# Design review: a minibinder for a Gcp-like domain-containing protein

Target, a Gcp-like domain-containing protein: MKALAILAQDINRLTVGWVEDGGLVRETEFASGPESCLSSIDRFLKEQGRSIDEAEAVLVVNGPGAFTAIRASTTLANAIAFARSIPVHTAENPTRLPLRELVAAGAFRPGNGYAVPVYDRPPHITLPKRV

Starting binder: KIQIQEFDFEGDEKEVFAVYEEEDENGNKKLAIYGFMFNVKTNELTLQQPFYLDEKLSKEERKEVLKKVKEFLKENGLEVKKIKDEDFKDFLKN

This is the structural model for those sequences.
Amino acid sequence: MKALAILAQDINRLTVGWVEDGGLVRETEFASGPESCLSSIDRFLKEQGRSIDEAEAVLVVNGPGAFTAIRASTTLANAIAFARSIPVHTAENPTRLPLRELVAAGAFRPGNGYAVPVYDRPPHITLPKRV
Amino acid sequence: KIQIQEFDFEGDEKEVFAVYEEEDENGNKKLAIYGFMFNVKTNELTLQQPFYLDEKLSKEERKEVLKKVKEFLKENGLEVKKIKDEDFKDFLKN
Repeated sequence: MKALAILAQDINRLTVGWVEDGGLVRETEFASGPESCLSSIDRFLKEQGRSIDEAEAVLVVNGPGAFTAIRASTTLANAIAFARSIPVHTAENPTRLPLRELVAAGAFRPGNGYAVPVYDRPPHITLPKRV
Repeated sequence: KIQIQEFDFEGDEKEVFAVYEEEDENGNKKLAIYGFMFNVKTNELTLQQPFYLDEKLSKEERKEVLKKVKEFLKENGLEVKKIKDEDFKDFLKN
């Protein structure tokens, strides 16, 4: 399976990857904010002589992360996948693993057909100080 | 060519996005993606972050995108009654 991978959990840091058969072939980190994510993905693909039409899926880290970064990357992933009629697979990455480790672990899973963003939140289970 | 889809979001909101794709007469590709949020209780449409390959769409192209989004929502039983003004002032500017 050939896939485009997108990871943007912090503002102005975008990692784009190309995955084949569960292995990361190439990744590039861009100092890109939301406004530049699409052009960065395009440049990543063109530099490899690839087209988005070769992708059979889009892989996106849907969070947790900074609101603007996660919102932009999940919207972009969903839109690209829709325009190309390919599925979106998602991974939550609370421990901030690099993309290579997420791919190697098989962390990206099919969802309900699109990416739903997960934003930074206060811890759900925080054990307060115990006396 | 303008393709539009919606996805359910949390609460009373739906994510709506438009994918604009064209080639000019010189073979240059123009691709833009616009994200919107639609609130089903207030019928308010809010522009989210746009994405461009090279250049933003012209004012006329952006108006066509908005028209298509409204038509899509109406065909799905959702009518836009309010557009968040500050975001659309920038969207329709230049």

All structures and binding effects described here are computed predictions, and none has been tested experimentally.

## 1. Phe7→Met

The Phe7→Met mutant's predicted affinity seems about the same as that of the starting design, which remains the template for further substitutions. On the binder's first strand, methionine keeps the contact with target Tyr114 and also reaches Asn78, suggesting that an aromatic ring is dispensable here.

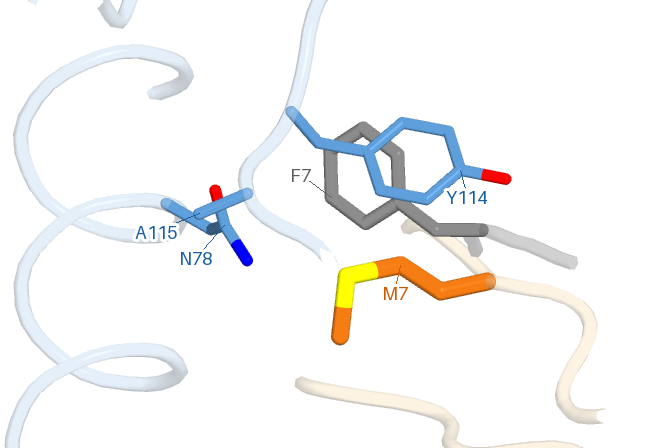
Phe7→Met beside target Asn78, Tyr114 and Ala115, with the old side chain gray, the new one orange and target residues blue. Here and below, any dashes link polar atoms that lie close in one sampled model; the text counts only contacts that most of the models share.

## 2. Asp8→Glu, Glu15→Ser, Leu31→Lys

The binder bearing these substitutions is predicted to fall far short of the template, with no reliable placement on the target. In the template, Asp8 makes a backbone hydrogen bond to target Tyr114, Glu15 meets target Arg71 and Thr75, and Leu31 rests on target Leu38. Shortening Glu15 or putting a charge against that leucine could each be costly.

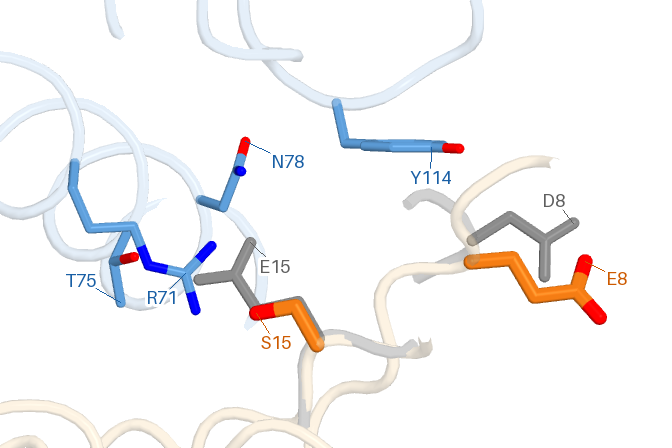
Glu15→Ser and Asp8→Glu, overlaid on the template pose, near target Arg71, Thr75 and Tyr114.

## 3. Glu10→Tyr, Phe17→Tyr, Ile33→Glu

One would expect this mutant to bind far more weakly than the template, and its position is uncertain. Binder Glu10 has no stable contact to lose, but Phe17 covers target Asn78, Ala79 and Phe82, and binder Ile33 touches target Leu38 and Ala79. Burying a carboxylate at position 33 is a plausible cause, though it is not isolated.

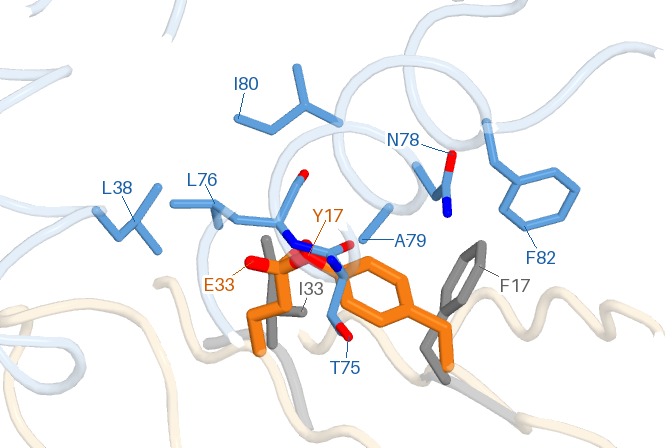
Phe17→Tyr and Ile33→Glu, overlaid on the template pose, near target Leu38, Ala79 and Phe82.

## 4. Gln49→Tyr

Predicted affinity for Gln49→Tyr stays about the same, and the template is kept. This fourth-strand residue trades target Pro34 for Arg71, Ala72 and Thr75, while binder Asp8 loses its backbone hydrogen bond. The gains and losses may cancel.

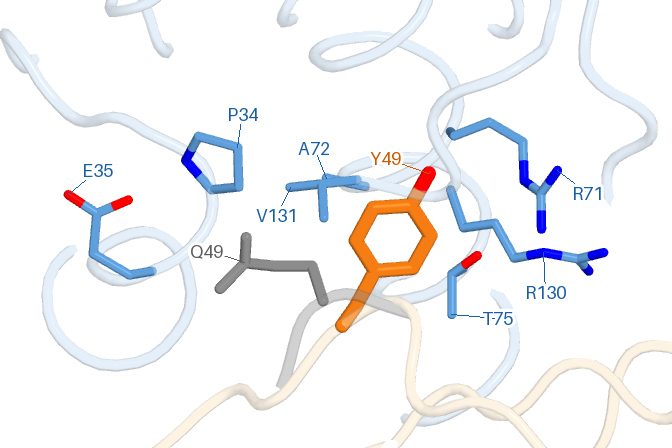
Gln49→Tyr among target Pro34, Arg71, Ala72 and Thr75.

## 5. Tyr52→Glu

The Tyr52→Glu mutant's modeled affinity appears higher, and it becomes the template. Either side chain only grazes target Leu38 and Ser39, with glutamate also brushing target Glu35. The benefit may be indirect: binder Lys29 gains a salt bridge to target Asp53, and binder Leu53 reaches target Leu38. Meanwhile, the binder's Asp8 loses its backbone bond and its Phe9 leaves target Pro117.

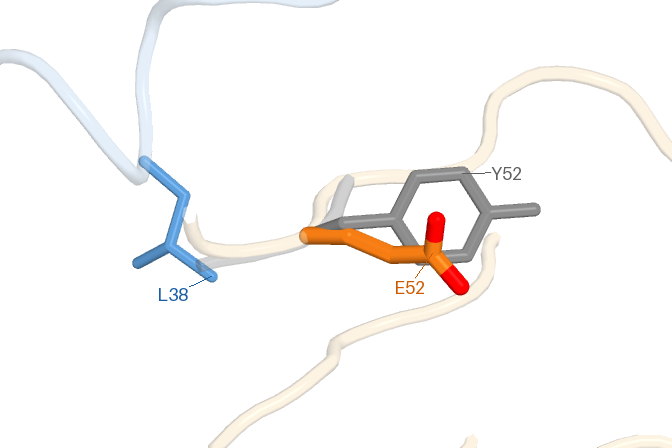
Tyr52→Glu beside target Leu38.

## 6. Phe9→Leu, Glu10→Met, Leu31→Ala

In the predictions, the binder with these substitutions greatly underperforms the template. Leu9 only skims target Arg71, where phenylalanine packs, Ala31 no longer reaches target Leu38, and position 10 still has no lasting partner. Binder Lys29 also loses its salt bridge. Shrinking the two hydrophobic side chains probably outweighs the packing gained elsewhere.

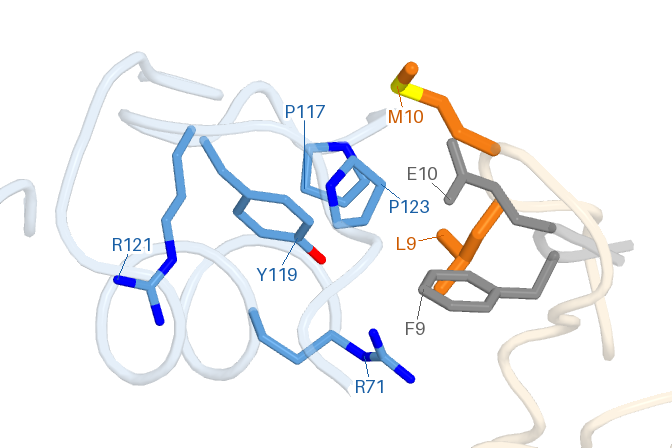
Phe9→Leu and Glu10→Met near target Arg71 and Pro117.

## 7. Asp8→Lys, Phe17→Asn

This mutant would be expected to bind much more weakly than the template. Binder position 8 has no steady contact before or after. On the second strand, Asn17 hydrogen-bonds to target Thr75 in place of the ring's packing against Asn78, Ala79 and Phe82. The binder also docks differently, so the loss may reflect the whole rearrangement.

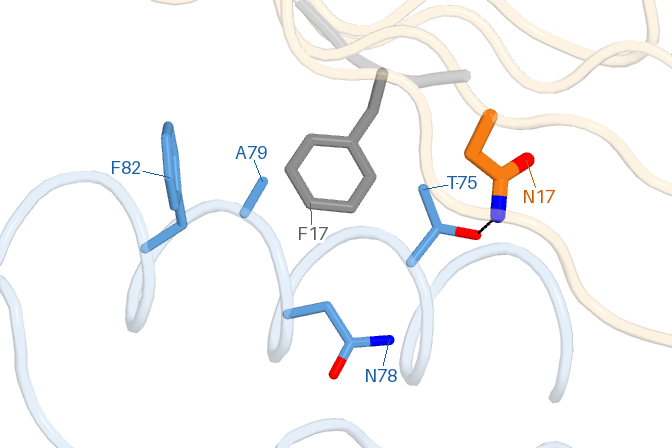
Phe17→Asn near target Thr75, Asn78, Ala79 and Phe82.

## 8. Gln3→Arg

Predicted affinity for Gln3→Arg drops sharply. Arginine keeps the contact with target Phe82 and adds hydrogen bonds to the backbone of Phe82 and Ala83, so local contacts do not explain the result. Farther away, some packing is gained, but binder Val19 leaves target Ala79 and binder Gln49 leaves target Pro34.

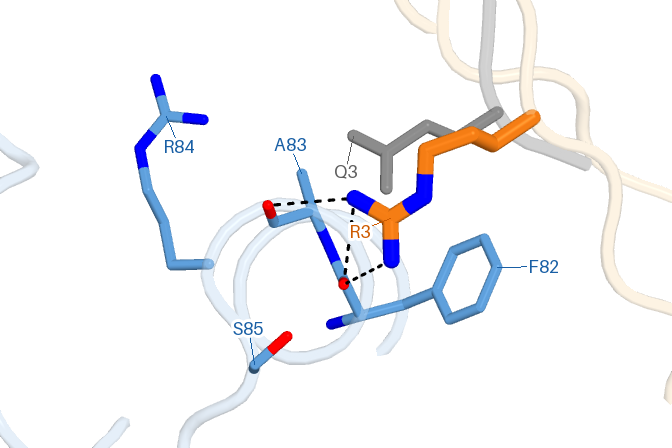
Gln3→Arg beside target Phe82, Ala83 and Arg84.

## 9. Gln3→Arg, Gln5→Lys

This mutant's computed affinity appears far below the template's. Both new side chains lie against target Phe82, as the glutamines do, but the binder shifts and its Leu31 and Ile33 leave target Leu38. Losing that hydrophobic packing may cost more than new contacts elsewhere return.

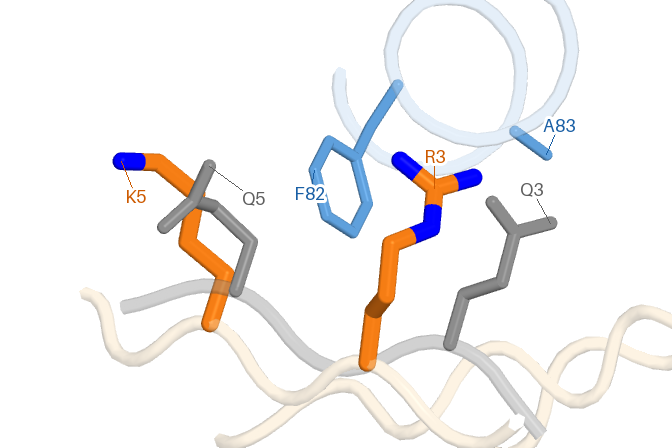
Gln3→Arg and Gln5→Lys beside target Phe82 and Ala83.

## 10. Gln5→Met, Leu53→Phe

The binder carrying this pair is predicted to do far worse than the template and has no dependable bound arrangement. In the template, Gln5 touches target Phe82, and Leu53 sits against target Leu38 and Asp42. A rigid ring may crowd the latter site, but the effects cannot be separated.

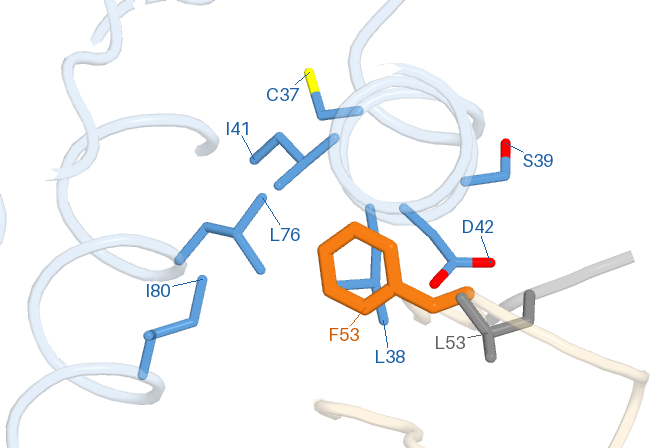
Leu53→Phe, overlaid on the template pose, near target Leu38 and Asp42.

## 11. Gln3→Arg, Asp8→Lys, Phe17→Asn

One would expect weaker binding from this mutant than from the template. Arg3 again bonds to the backbone of target Phe82 and Ala83, while Lys8 only brushes target Tyr114. Asn17 gives up the ring's packing and just grazes target Thr75. Binder Ile33 leaves target Leu38, and binder Asp54 nears the like-charged target Asp42, both possible penalties.

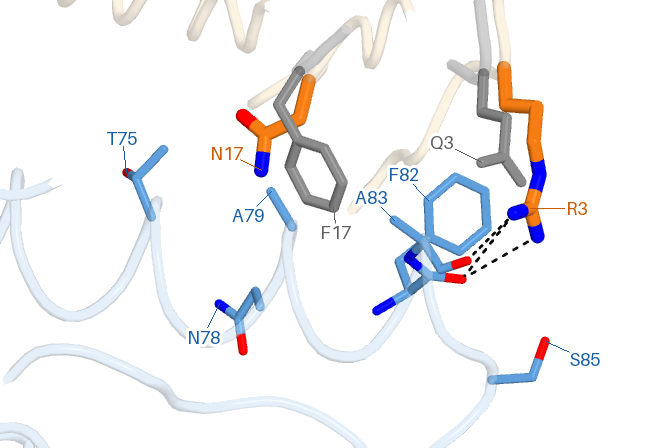
Phe17→Asn and Gln3→Arg near target Thr75, Phe82 and Ala83.

## 12. Glu52→Lys

Predicted affinity for Glu52→Lys falls steeply, and the binder cannot be placed with confidence. Glu52 has only glancing contact with target Glu35, Leu38 and Ser39. Local charge pairing would favor lysine, so these contacts do not explain the preference for glutamate.

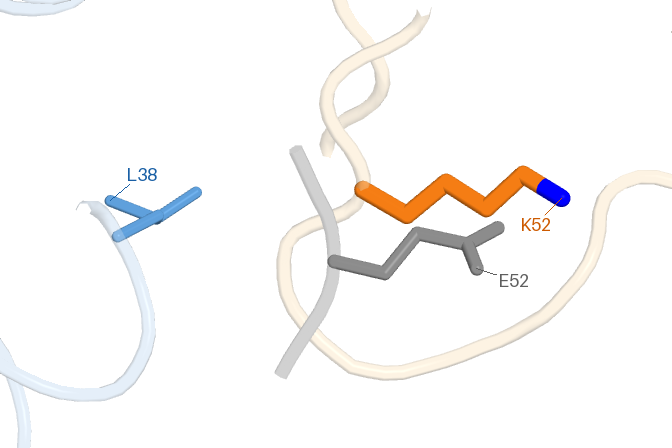
Glu52→Lys beside target Leu38.

## 13. Phe7→Leu, Phe17→Asn

Modeled affinity seems higher for this mutant, which becomes the template. Leu7 keeps target Tyr114 and adds Asn78, while Asn17 only skims the helix that phenylalanine covers. Binder Gln5 gains a hydrogen bond to the backbone of target Asn78, and binder Asp8 regains its bond to target Tyr114, although some contacts with target Arg71 disappear.

A better-seated first strand may explain the gain. Asn17 also occurs in two unfavorable mutants, both with Lys8, so its value may depend on its neighbors.

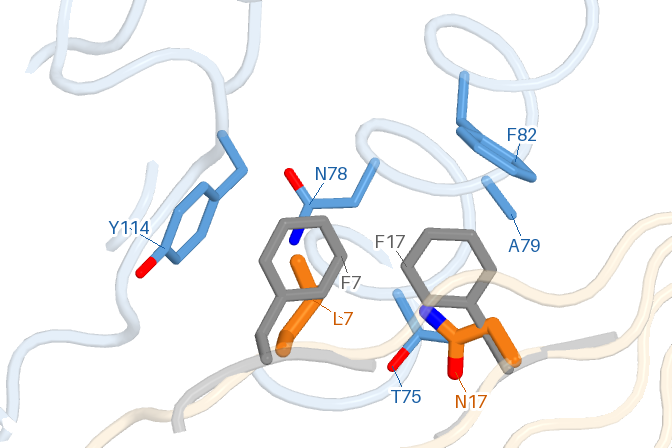
Phe17→Asn and Phe7→Leu near target Asn78, Phe82 and Tyr114.

## 14. Gln3→Arg, Tyr34→Phe, Val40→Thr

The binder bearing these substitutions is predicted to outperform the template and replaces it. Arg3 adds backbone bonds to target Phe82 and Ala83, at a helix end where free carbonyls suit its donor groups. Binder positions 34 and 40 have no persistent target contact before or after. Binder Glu15 recovers a salt bridge with target Arg71 and bonds to Asn78, while binder Val19 moves onto target Phe82.

Since Gln3→Arg alone is strongly unfavorable on the earlier template, context probably matters, and no single substitution can take the credit.

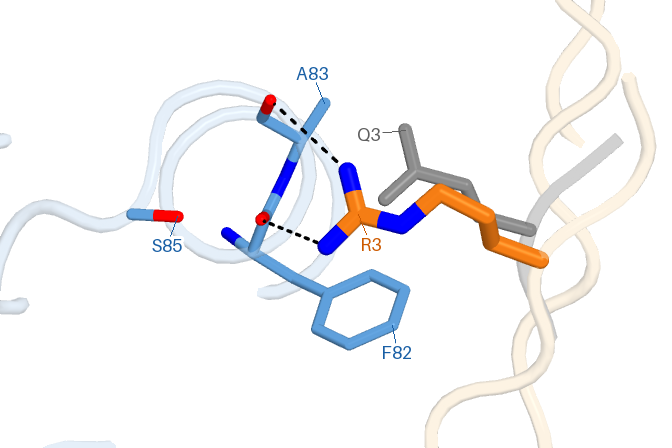
Gln3→Arg beside target Phe82, Ala83 and Ser85.

## 15. Glu15→Leu, Phe51→Arg

Far weaker binding is expected for this mutant than for the template. Leu15 touches target Thr75 but cannot make glutamate's polar bonds to Arg71 and Asn78. Binder Arg51 retains only Ala72 from the target's Leu38, Ala72 and Leu76 patch. Each substitution appears to mismatch the polarity of its site.

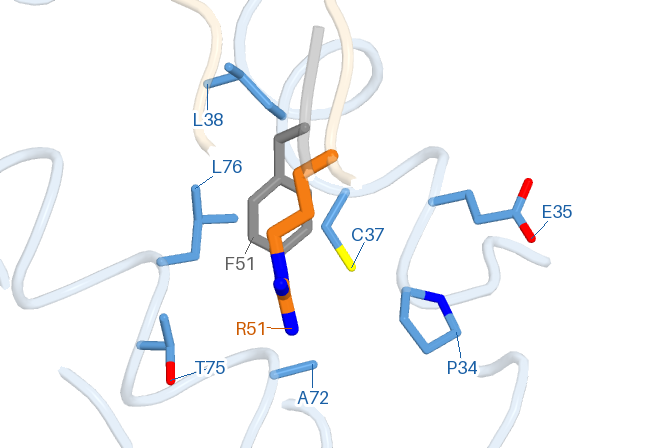
Phe51→Arg near target Leu38, Ala72 and Leu76.

## 16. Phe51→Leu

Predicted affinity for Phe51→Leu goes down greatly. Leucine holds target Leu38 but misses Ala72 and Leu76, and binder Phe9, Ile33 and Leu53 also lose packing. Hydrophobicity alone seems insufficient, as the patch probably needs the ring's breadth.

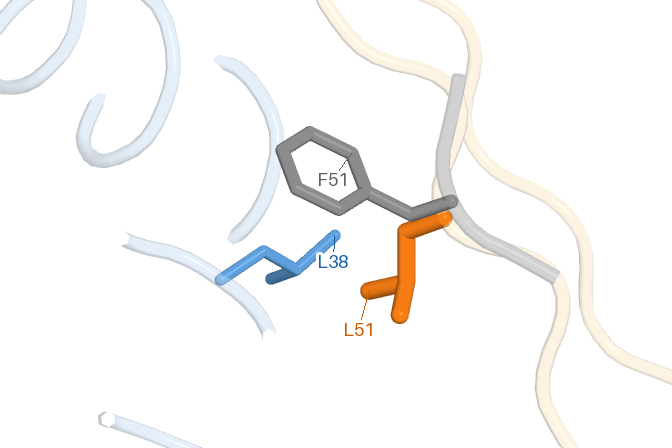
Phe51→Leu beside target Leu38, with the template overlaid on the mutant's pose.

## The best design and what the target favors

The best design comes from mutant 14 and is predicted to bind far better than the start. It carries Gln3→Arg, Phe7→Leu, Phe17→Asn, Tyr34→Phe, Val40→Thr and Tyr52→Glu.

Final binder: KIRIQELDFEGDEKEVNAVYEEEDENGNKKLAIFGFMFNTKTNELTLQQPFELDEKLSKEERKEVLKKVKEFLKENGLEVKKIKDEDFKDFLKN

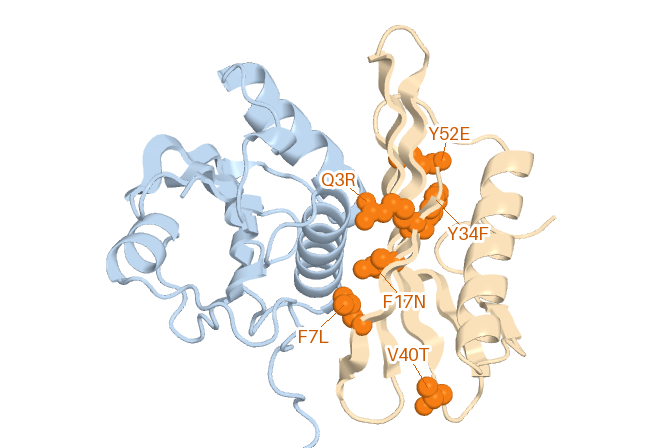
The final complex, with the target pale blue, the binder pale orange and substituted side chains as orange spheres.

The predictions favor hydrophobic cover over target Leu38, Ala72, Leu76 and Ala79, supplied by an aromatic Phe51 and aliphatic Leu31, Ile33 and Leu53 on the binder. Along the first strand, they favor leucine at 7, phenylalanine at 9 and a backbone bond from Asp8, all against target Tyr114. Polar contacts complete the modeled interface: binder Gln5 bonds to target Asn78, and binder Glu15, Glu21 and Lys29 pair with target Arg71, Arg84 and Asp53, respectively.

Glutamate is preferred at binder position 52 despite its slight contact, whereas Arg3 and Asn17 are supported only in combination with other substitutions. The clearest things to avoid are a smaller side chain at 51 and lysine at 52. Combined mutants also argue, less directly, against charges at 31, 33 or 51, shrinking 9 or 31, and removing the carboxylate at 15.